# Mutating a minibinder against a DUF4160 domain-containing protein

The target is a bacterial DUF4160 domain-containing protein.

Target sequence: MPQVFKIGSYWVYFWANENEPLEPIHVHVAQGAPSANATKIWITRAGKCYLSNNNSQIPPRVLRNIMAIIEARSAEVVAKWTSFFGEAHYFC

Starting binder sequence: MSKKKKKKSSKEEEDEIWDLGDKFMSILKKQGAEAVKKAVIQAEKDMGEELSELAKKFLKELREYVEENPDITMEEIFNFNSDFVDRN

This is the structural model for those sequences.
């Protein structure tokens, strides 16, 4: 499981996809251990965050700030994703 | 343990701390680190009478932190906020 970085008590990561097809570039956000119910965020072509779901119920103001920090570091996310999978395509 | 107004629950105090951090991160995003420093100083002056004792402690510590870190980032303020909440 590639970890991208940590923001406060939250881990930002993506799963090593062992099955086809490769999804559009995204990250999961979880407090503590990675879980199946982690919040999922698409990284857009413009380097912005588009919330897929907030299944882990991160408080909205906290989530908004996490997304802003991910946006500020979106080039790092794209670089790690592309290094791992060899390519990236975007949900939007 | 007497407060001037109403006593706040632990959750309400935590929400108050995150609300403050959110304001300062917004200021950083729009106006930069020097504006955050000025905003924290002003918040200590303007909002101290209505803030919980925990929030006053947060503002004092944040002011000291931003004074020591003139190039503070969004992530650094978030981490400071998160660490403060975790230890209090």
């Amino acid at each position: 499981m590639p970890q991208v970085f940590k923001i406060g008590s939250y881990w930002v990561y993506f799963w090593a996809n062992e099955n086809e097809p490769l999804e559009p570039i995204h990250v999961h956000v979880a407090q503590g251990a990675p879980s199946a119910n982690a919040t999922k965020i698409w990284i857009t072509r413009a380097g912005k965050c588009y919330l897929s779901n907030n299944n882990s119920q991160i408080p909205p103001r906290v989530l908004r700030n996490i997304m802003a920090i991910i946006e500020a570091r979106s080039a790092e996310v794209v670089a790690k994703w592309t290094s791992f999978f060899g390519e990236a395509h975007y949900f939007c | 343990m007497s407060k001037k107004k109403k006593k706040k629950s632990s959750k309400e105090e935590e929400d108050e701390i995150w609300d403050l951090g959110d304001k300062f991160m917004s200021i950083l995003k729009k106006q930069g680190a020097e504006a955050v420093k000025k905003a924290v100083i002003q918040a200590e002056k303007d909002m101290g009478e209505e803030l919980s004792e925990l929030a006053k402690k947060f503002l004092k510590e944040l002011r000291e932190y931003v004074e020591e870190n003139p190039d503070i980032t969004m992530e650094e303020i978030f981490n400071f906020n998160s660490d403060f909440v975790d230890r209090n």

Every structure and outcome here is a computed prediction, with no measurement of affinity behind it.

## Step 1: E75→D

The mutation E75→D, in the binder's fourth helix, scores below the starting design. E75 rests against the target's I69 and forms a salt bridge with its R73, whereas the variant cannot be placed on the target with confidence. Aspartate keeps the charge but is one methylene shorter, which may put its carboxylate in a less suitable spot in this design. E75 stays.

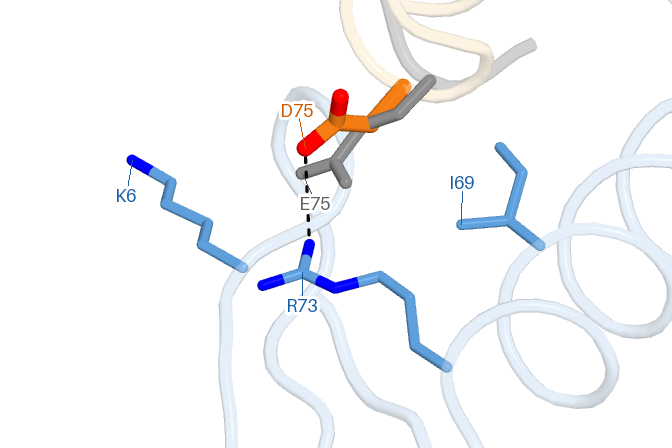
E75→D, with the old side chain in gray, the new one in orange, and target residues K6, I69 and R73 in blue. In every panel, a dashed line is a polar contact in that particular model; some don't hold up in repeat predictions, and the text doesn't count them.

## Step 2: F78→I

With F78→I, also in helix 4, the modelled interface deteriorates. The binder's F78 sits in a largely hydrophobic patch, between the target's I7, G8 and Y10 and its helical residues V62, N65, I66 and I69. With isoleucine, no reliable binding mode emerges. The smaller, branched side chain is still hydrophobic, but probably cannot fill the space as the ring does.

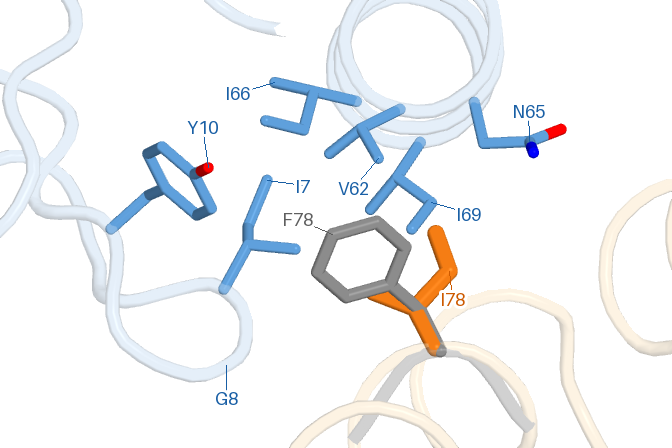
F78→I, laid onto the earlier design's pose, among target residues I7, G8, Y10, V62, N65, I66 and I69.

## Step 3: W18→L

W18→L, in the binder's first helix, ranks lower than the start. The tryptophan lies against the target's R61 and V62, and the leucine variant's position on the target is uncertain. An indole offers a broad face to both an arginine and a valine, and leucine may cover too little of that surface.

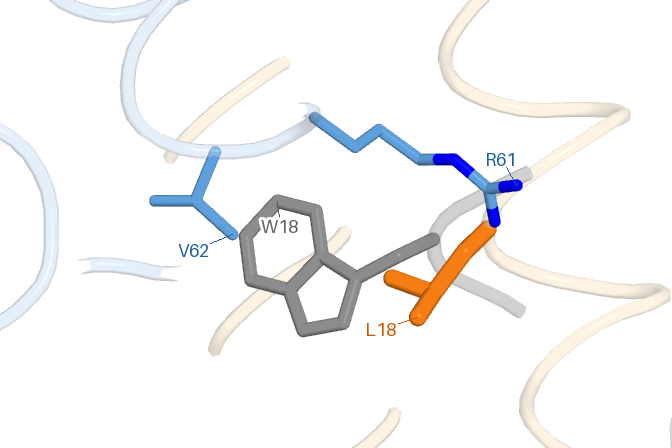
W18→L beside target residues R61 and V62.

## Step 4: E75→W

The binder carrying E75→W comes out behind in the prediction. It gives up the glutamate that meets the target's I69 and R73, and no dependable complex shows what tryptophan does instead. The bulky ring may be hard to accommodate here. The starting sequence remains the best design so far.

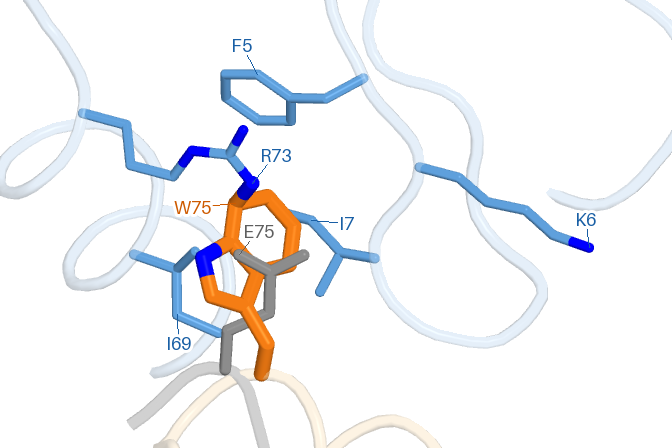
E75→W with target residues F5, K6, I7, I69 and R73.

## Step 5: D15→Q

D15→Q, in helix 1, leaves the ranking about where it is. The aspartate touches the target's R61 and pairs with its charge, while glutamine makes no lasting contact with the target. Meanwhile, the binder's D22 comes to rest against R61. The lost salt bridge seems dispensable, perhaps because the binder's D19 pairs with the same arginine. The mutation is not kept.

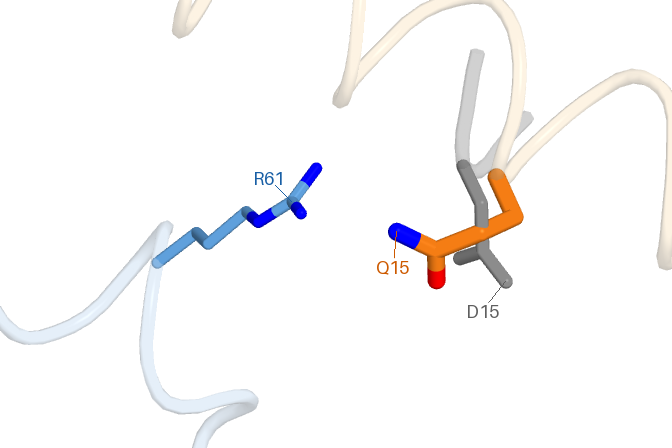
D15→Q next to the target's R61.

## Step 6: E68→K

E68→K, in the binder's third helix, scores above the starting design. Neither glutamate nor lysine holds a contact with the target from this position. Elsewhere, the binder's D22 settles against the target's R61, and the binder's M74 trades the target's I69 for N65. These shifts do not clearly explain the gain, so the charge reversal presumably acts indirectly. K68 is carried forward in the new best design so far.

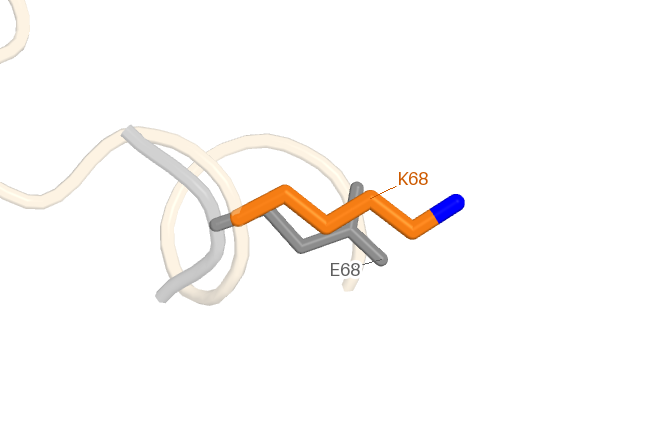
E68→K, with no target residue close enough to be drawn.

## Step 7: D19→F

Adding D19→F in helix 1 gives a poorer predicted binder than the best design so far. D19 lies against the target's R61 and forms a salt bridge with it, and the phenylalanine variant finds no convincing placement. A phenyl ring can stack on arginine but cannot balance its charge. Either the lost charge or the added bulk could be responsible, and D19 stays.

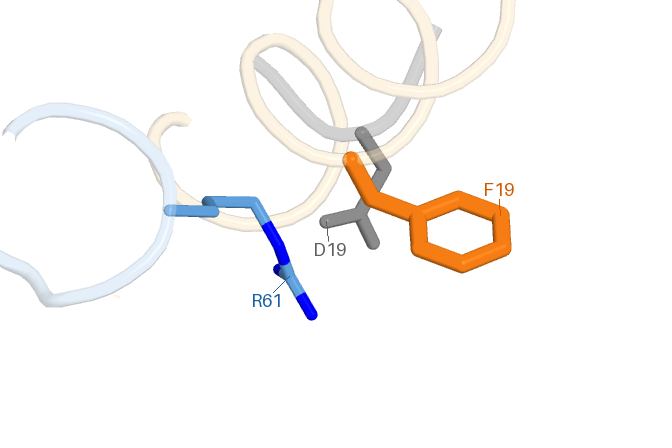
D19→F next to the target's R61.

## Step 8: F78→S

F78→S ranks lower than the best design so far. The binder loses the ring that spans the target's patch from I7 and Y10 across to V62, I66 and I69, and the predicted complex becomes unreliable. Serine is small and polar, so it likely leaves those hydrophobic side chains uncovered. As with isoleucine, the result points to a need for a large nonpolar surface here.

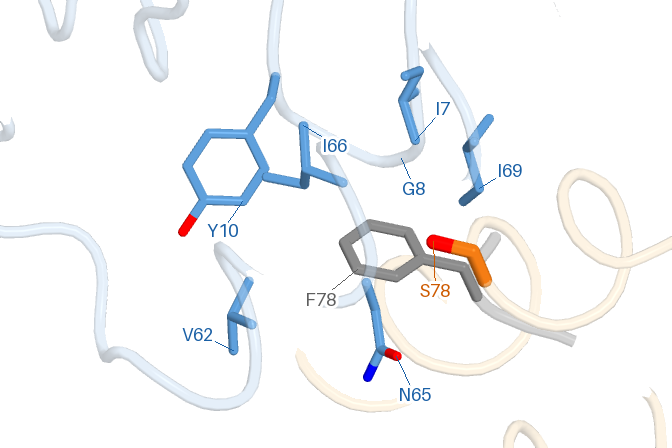
F78→S, laid onto the earlier design's pose, with target residues I7, G8, Y10, V62, N65, I66 and I69.

## Step 9: D22→Y

With D22→Y, in helix 1, the modelled interface improves greatly. The aspartate touches the target's R61, forms a salt bridge with R64 and hydrogen bonds to N65. Tyrosine gives up those interactions and lies along R64, N65 and A68 of the target helix.

The binder's W18 also gains contact with the target's N65, along with backbone hydrogen bonds to R64 and N65. In helix 4, the binder's M74 leaves N65, and its S82 loses both a contact with the target's G8 and a hydrogen bond to the backbone of S9.

A plausible reading is that a flat ring covers this stretch of the target better than a short carboxylate does, and seats helix 1 more snugly. The best design so far now carries both K68 and Y22.

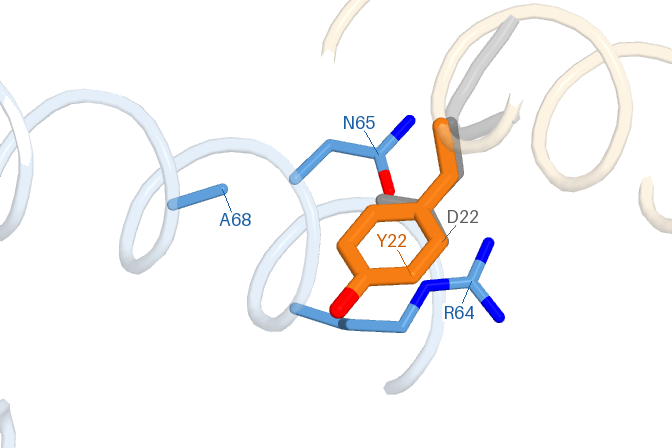
D22→Y, with the old binder laid onto the new pose, beside target residues R64, N65 and A68.

## Step 10: Y22→H

Y22→H scores about level with the best design so far. Histidine still lies against the target's R64 and N65 but no longer reaches A68. This suggests that a ring over R64 and N65 is the useful feature, and that the A68 contact and the tyrosine hydroxyl matter less. Y22 is retained.

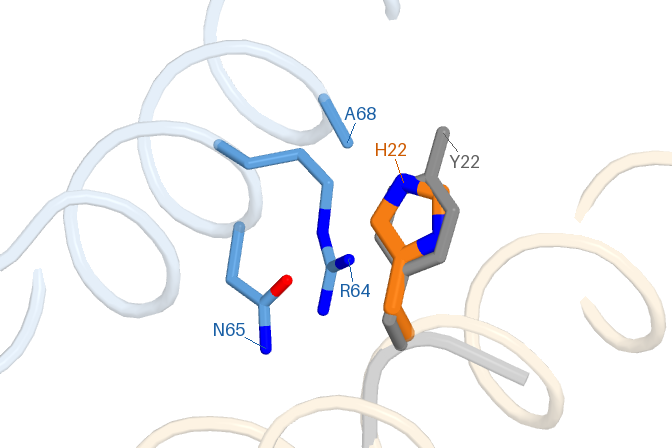
Y22→H with target residues R64, N65 and A68.

## Step 11: D19→F

D19→F, now made alongside Y22, comes out far behind in the prediction. In the best design so far, D19 forms salt bridges with both R61 and R64 of the target. Phenylalanine can make neither, and the binder's placement is again uncertain. Two setbacks in different backgrounds suggest that a small acidic residue suits this spot beside the arginines.

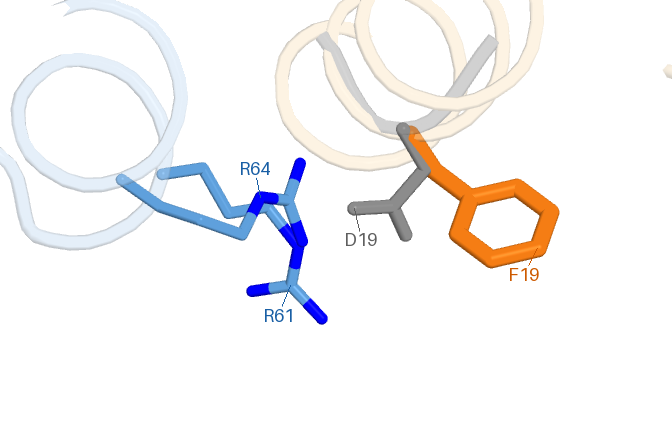
D19→F, laid onto the earlier design's pose, with target residues R61 and R64.

## Step 12: M25→Q

The helix 1 mutation M25→Q makes no appreciable difference to the ranking. Methionine sits against the target's N65 and I69. Glutamine keeps both contacts and adds a hydrogen bond to the backbone of N65. The cost of taking a polar amide out of water may offset that new bond. M25 stays.

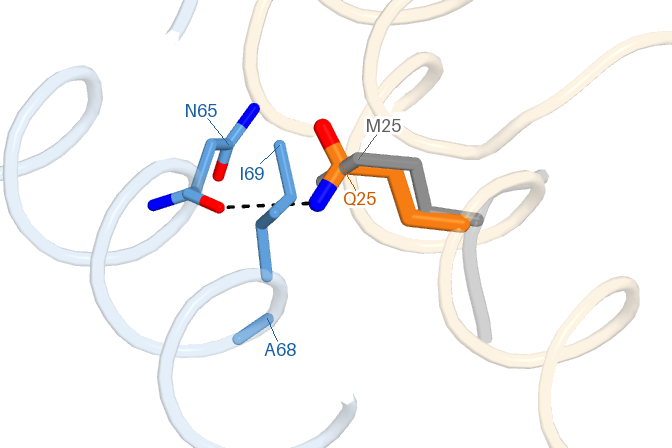
M25→Q near target residues N65, A68 and I69.

## Step 13: E75→Q

With E75→Q, the binder ranks about even with the best design so far. The contact with the target's I69 and the salt bridge to R73 give way to hydrogen bonds with R73 and the backbone of the target's K6. A negative charge at binder position 75 therefore appears unnecessary in this background. The mutation is not carried forward.

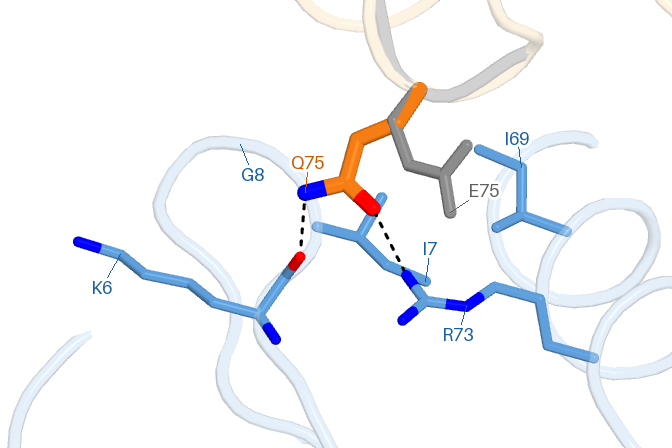
E75→Q with target residues K6, I7, G8, I69 and R73.

## Step 14: E34→K

E34→K, in the binder's second helix, leaves the prediction essentially unchanged. Neither side chain engages the target in a sustained way. The same substitution helps at binder position 68, so that gain is probably not a general reward for positive charge. E34 stays.

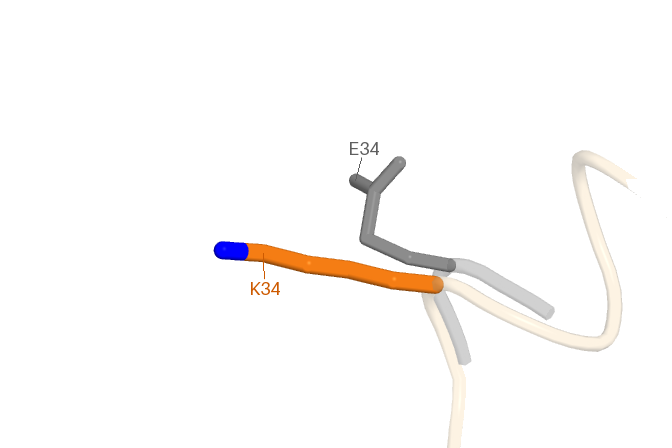
E34→K, with no target residue near enough to appear.

## Step 15: E75→S

E75→S scores on a par with the best design so far. Serine only grazes the target's I69 and R73, which glutamate engages directly. Elsewhere, the binder's Y22 gains a backbone hydrogen bond to the target's N65, and its W18 loses one to R64.

E75 is retained, though its salt bridge again looks optional. Shorter reach alone thus cannot explain the setback with aspartate in step 1. The starting design may be more sensitive at this position, but aspartate and tryptophan are untested in the present background.

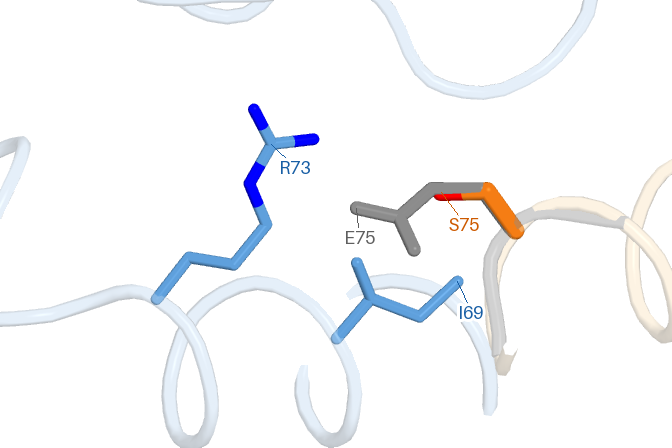
E75→S beside target residues I69 and R73.

## Step 16: F78→S

Repeating F78→S with Y22 in place gives a far poorer predicted binder. F78 still occupies the patch around the target's I7, Y10, V62, I66 and I69, and with serine the complex again cannot be modelled with confidence. The gain on helix 1 apparently does not make up for losing this ring on helix 4.

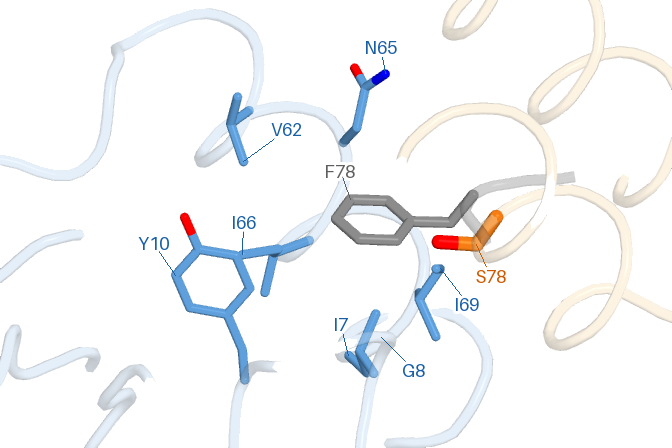
F78→S, laid onto the earlier design's pose, amid target residues I7, G8, Y10, V62, N65, I66 and I69.

## Step 17: D15→N

D15→N ranks about the same as the best design so far. Asparagine stays against the target's R61 but cannot form the aspartate's salt bridge. Together with the glutamine result in step 5, this suggests that the charge at binder position 15 contributes little. D15 is kept.

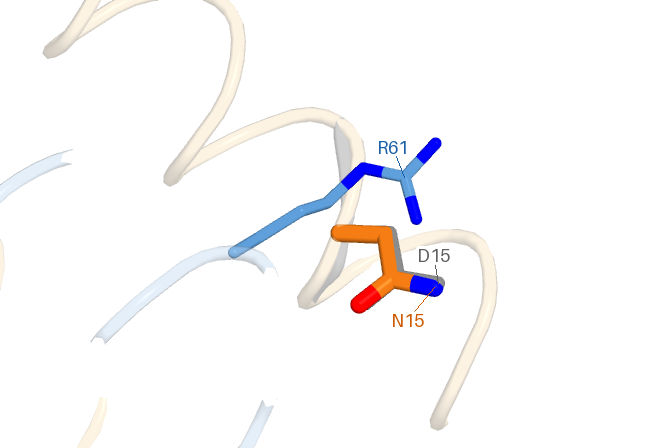
D15→N beside the target's R61.

## The final design

The best design overall carries E68→K and D22→Y. It ranks far higher than the start, and its interface is predicted with confidence.

Final binder sequence: MSKKKKKKSSKEEEDEIWDLGYKFMSILKKQGAEAVKKAVIQAEKDMGEELSELAKKFLKELREYVEKNPDITMEEIFNFNSDFVDRN

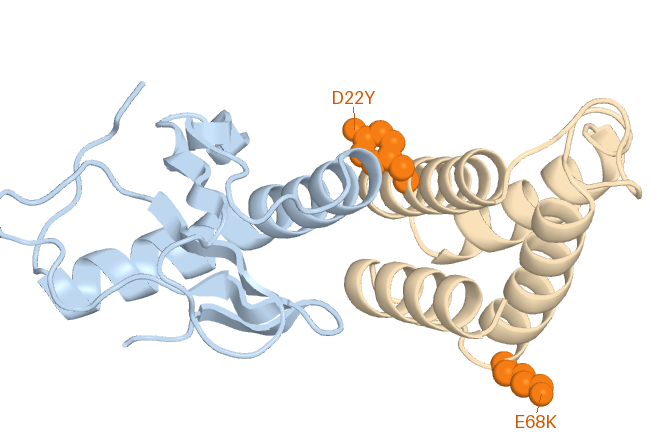
The whole final complex, with the target in pale blue, the binder in pale orange, and the side chains that differ from the start as orange spheres.

## What this target wants from a binder

The predictions favor a binder that presents aromatic rings from helices 1 and 4 to the target's helical surface from R61 to R73 and the neighboring I7, G8 and Y10. On the binder, F78 fills the hydrophobic patch, and W18 covers the target's R61, V62 and N65. Binder position 22 does best with a ring over the target's R64 and N65, with tyrosine and histidine about equal. Beside these rings, the acidic D19 pairs with the target's R61 and R64.

Other binder positions are more permissive. Position 15 accepts asparagine or glutamine, and position 25 accepts glutamine. In the design carrying K68 and Y22, position 75 accepts glutamine or serine. A modelled salt bridge or an extra hydrogen bond is therefore no guarantee of a higher rank. Lysine is favored at binder position 68, for reasons the contacts leave open.

The predictions argue against shrinking the binder's F78 to isoleucine or serine, reducing W18 to leucine, or replacing D19 with phenylalanine. They also disfavor aspartate and tryptophan at position 75, at least in the starting design. Aromatic side chains thus suit particular sites: the favored pattern is rings at binder positions 18, 22 and 78, with a carboxylate at 19.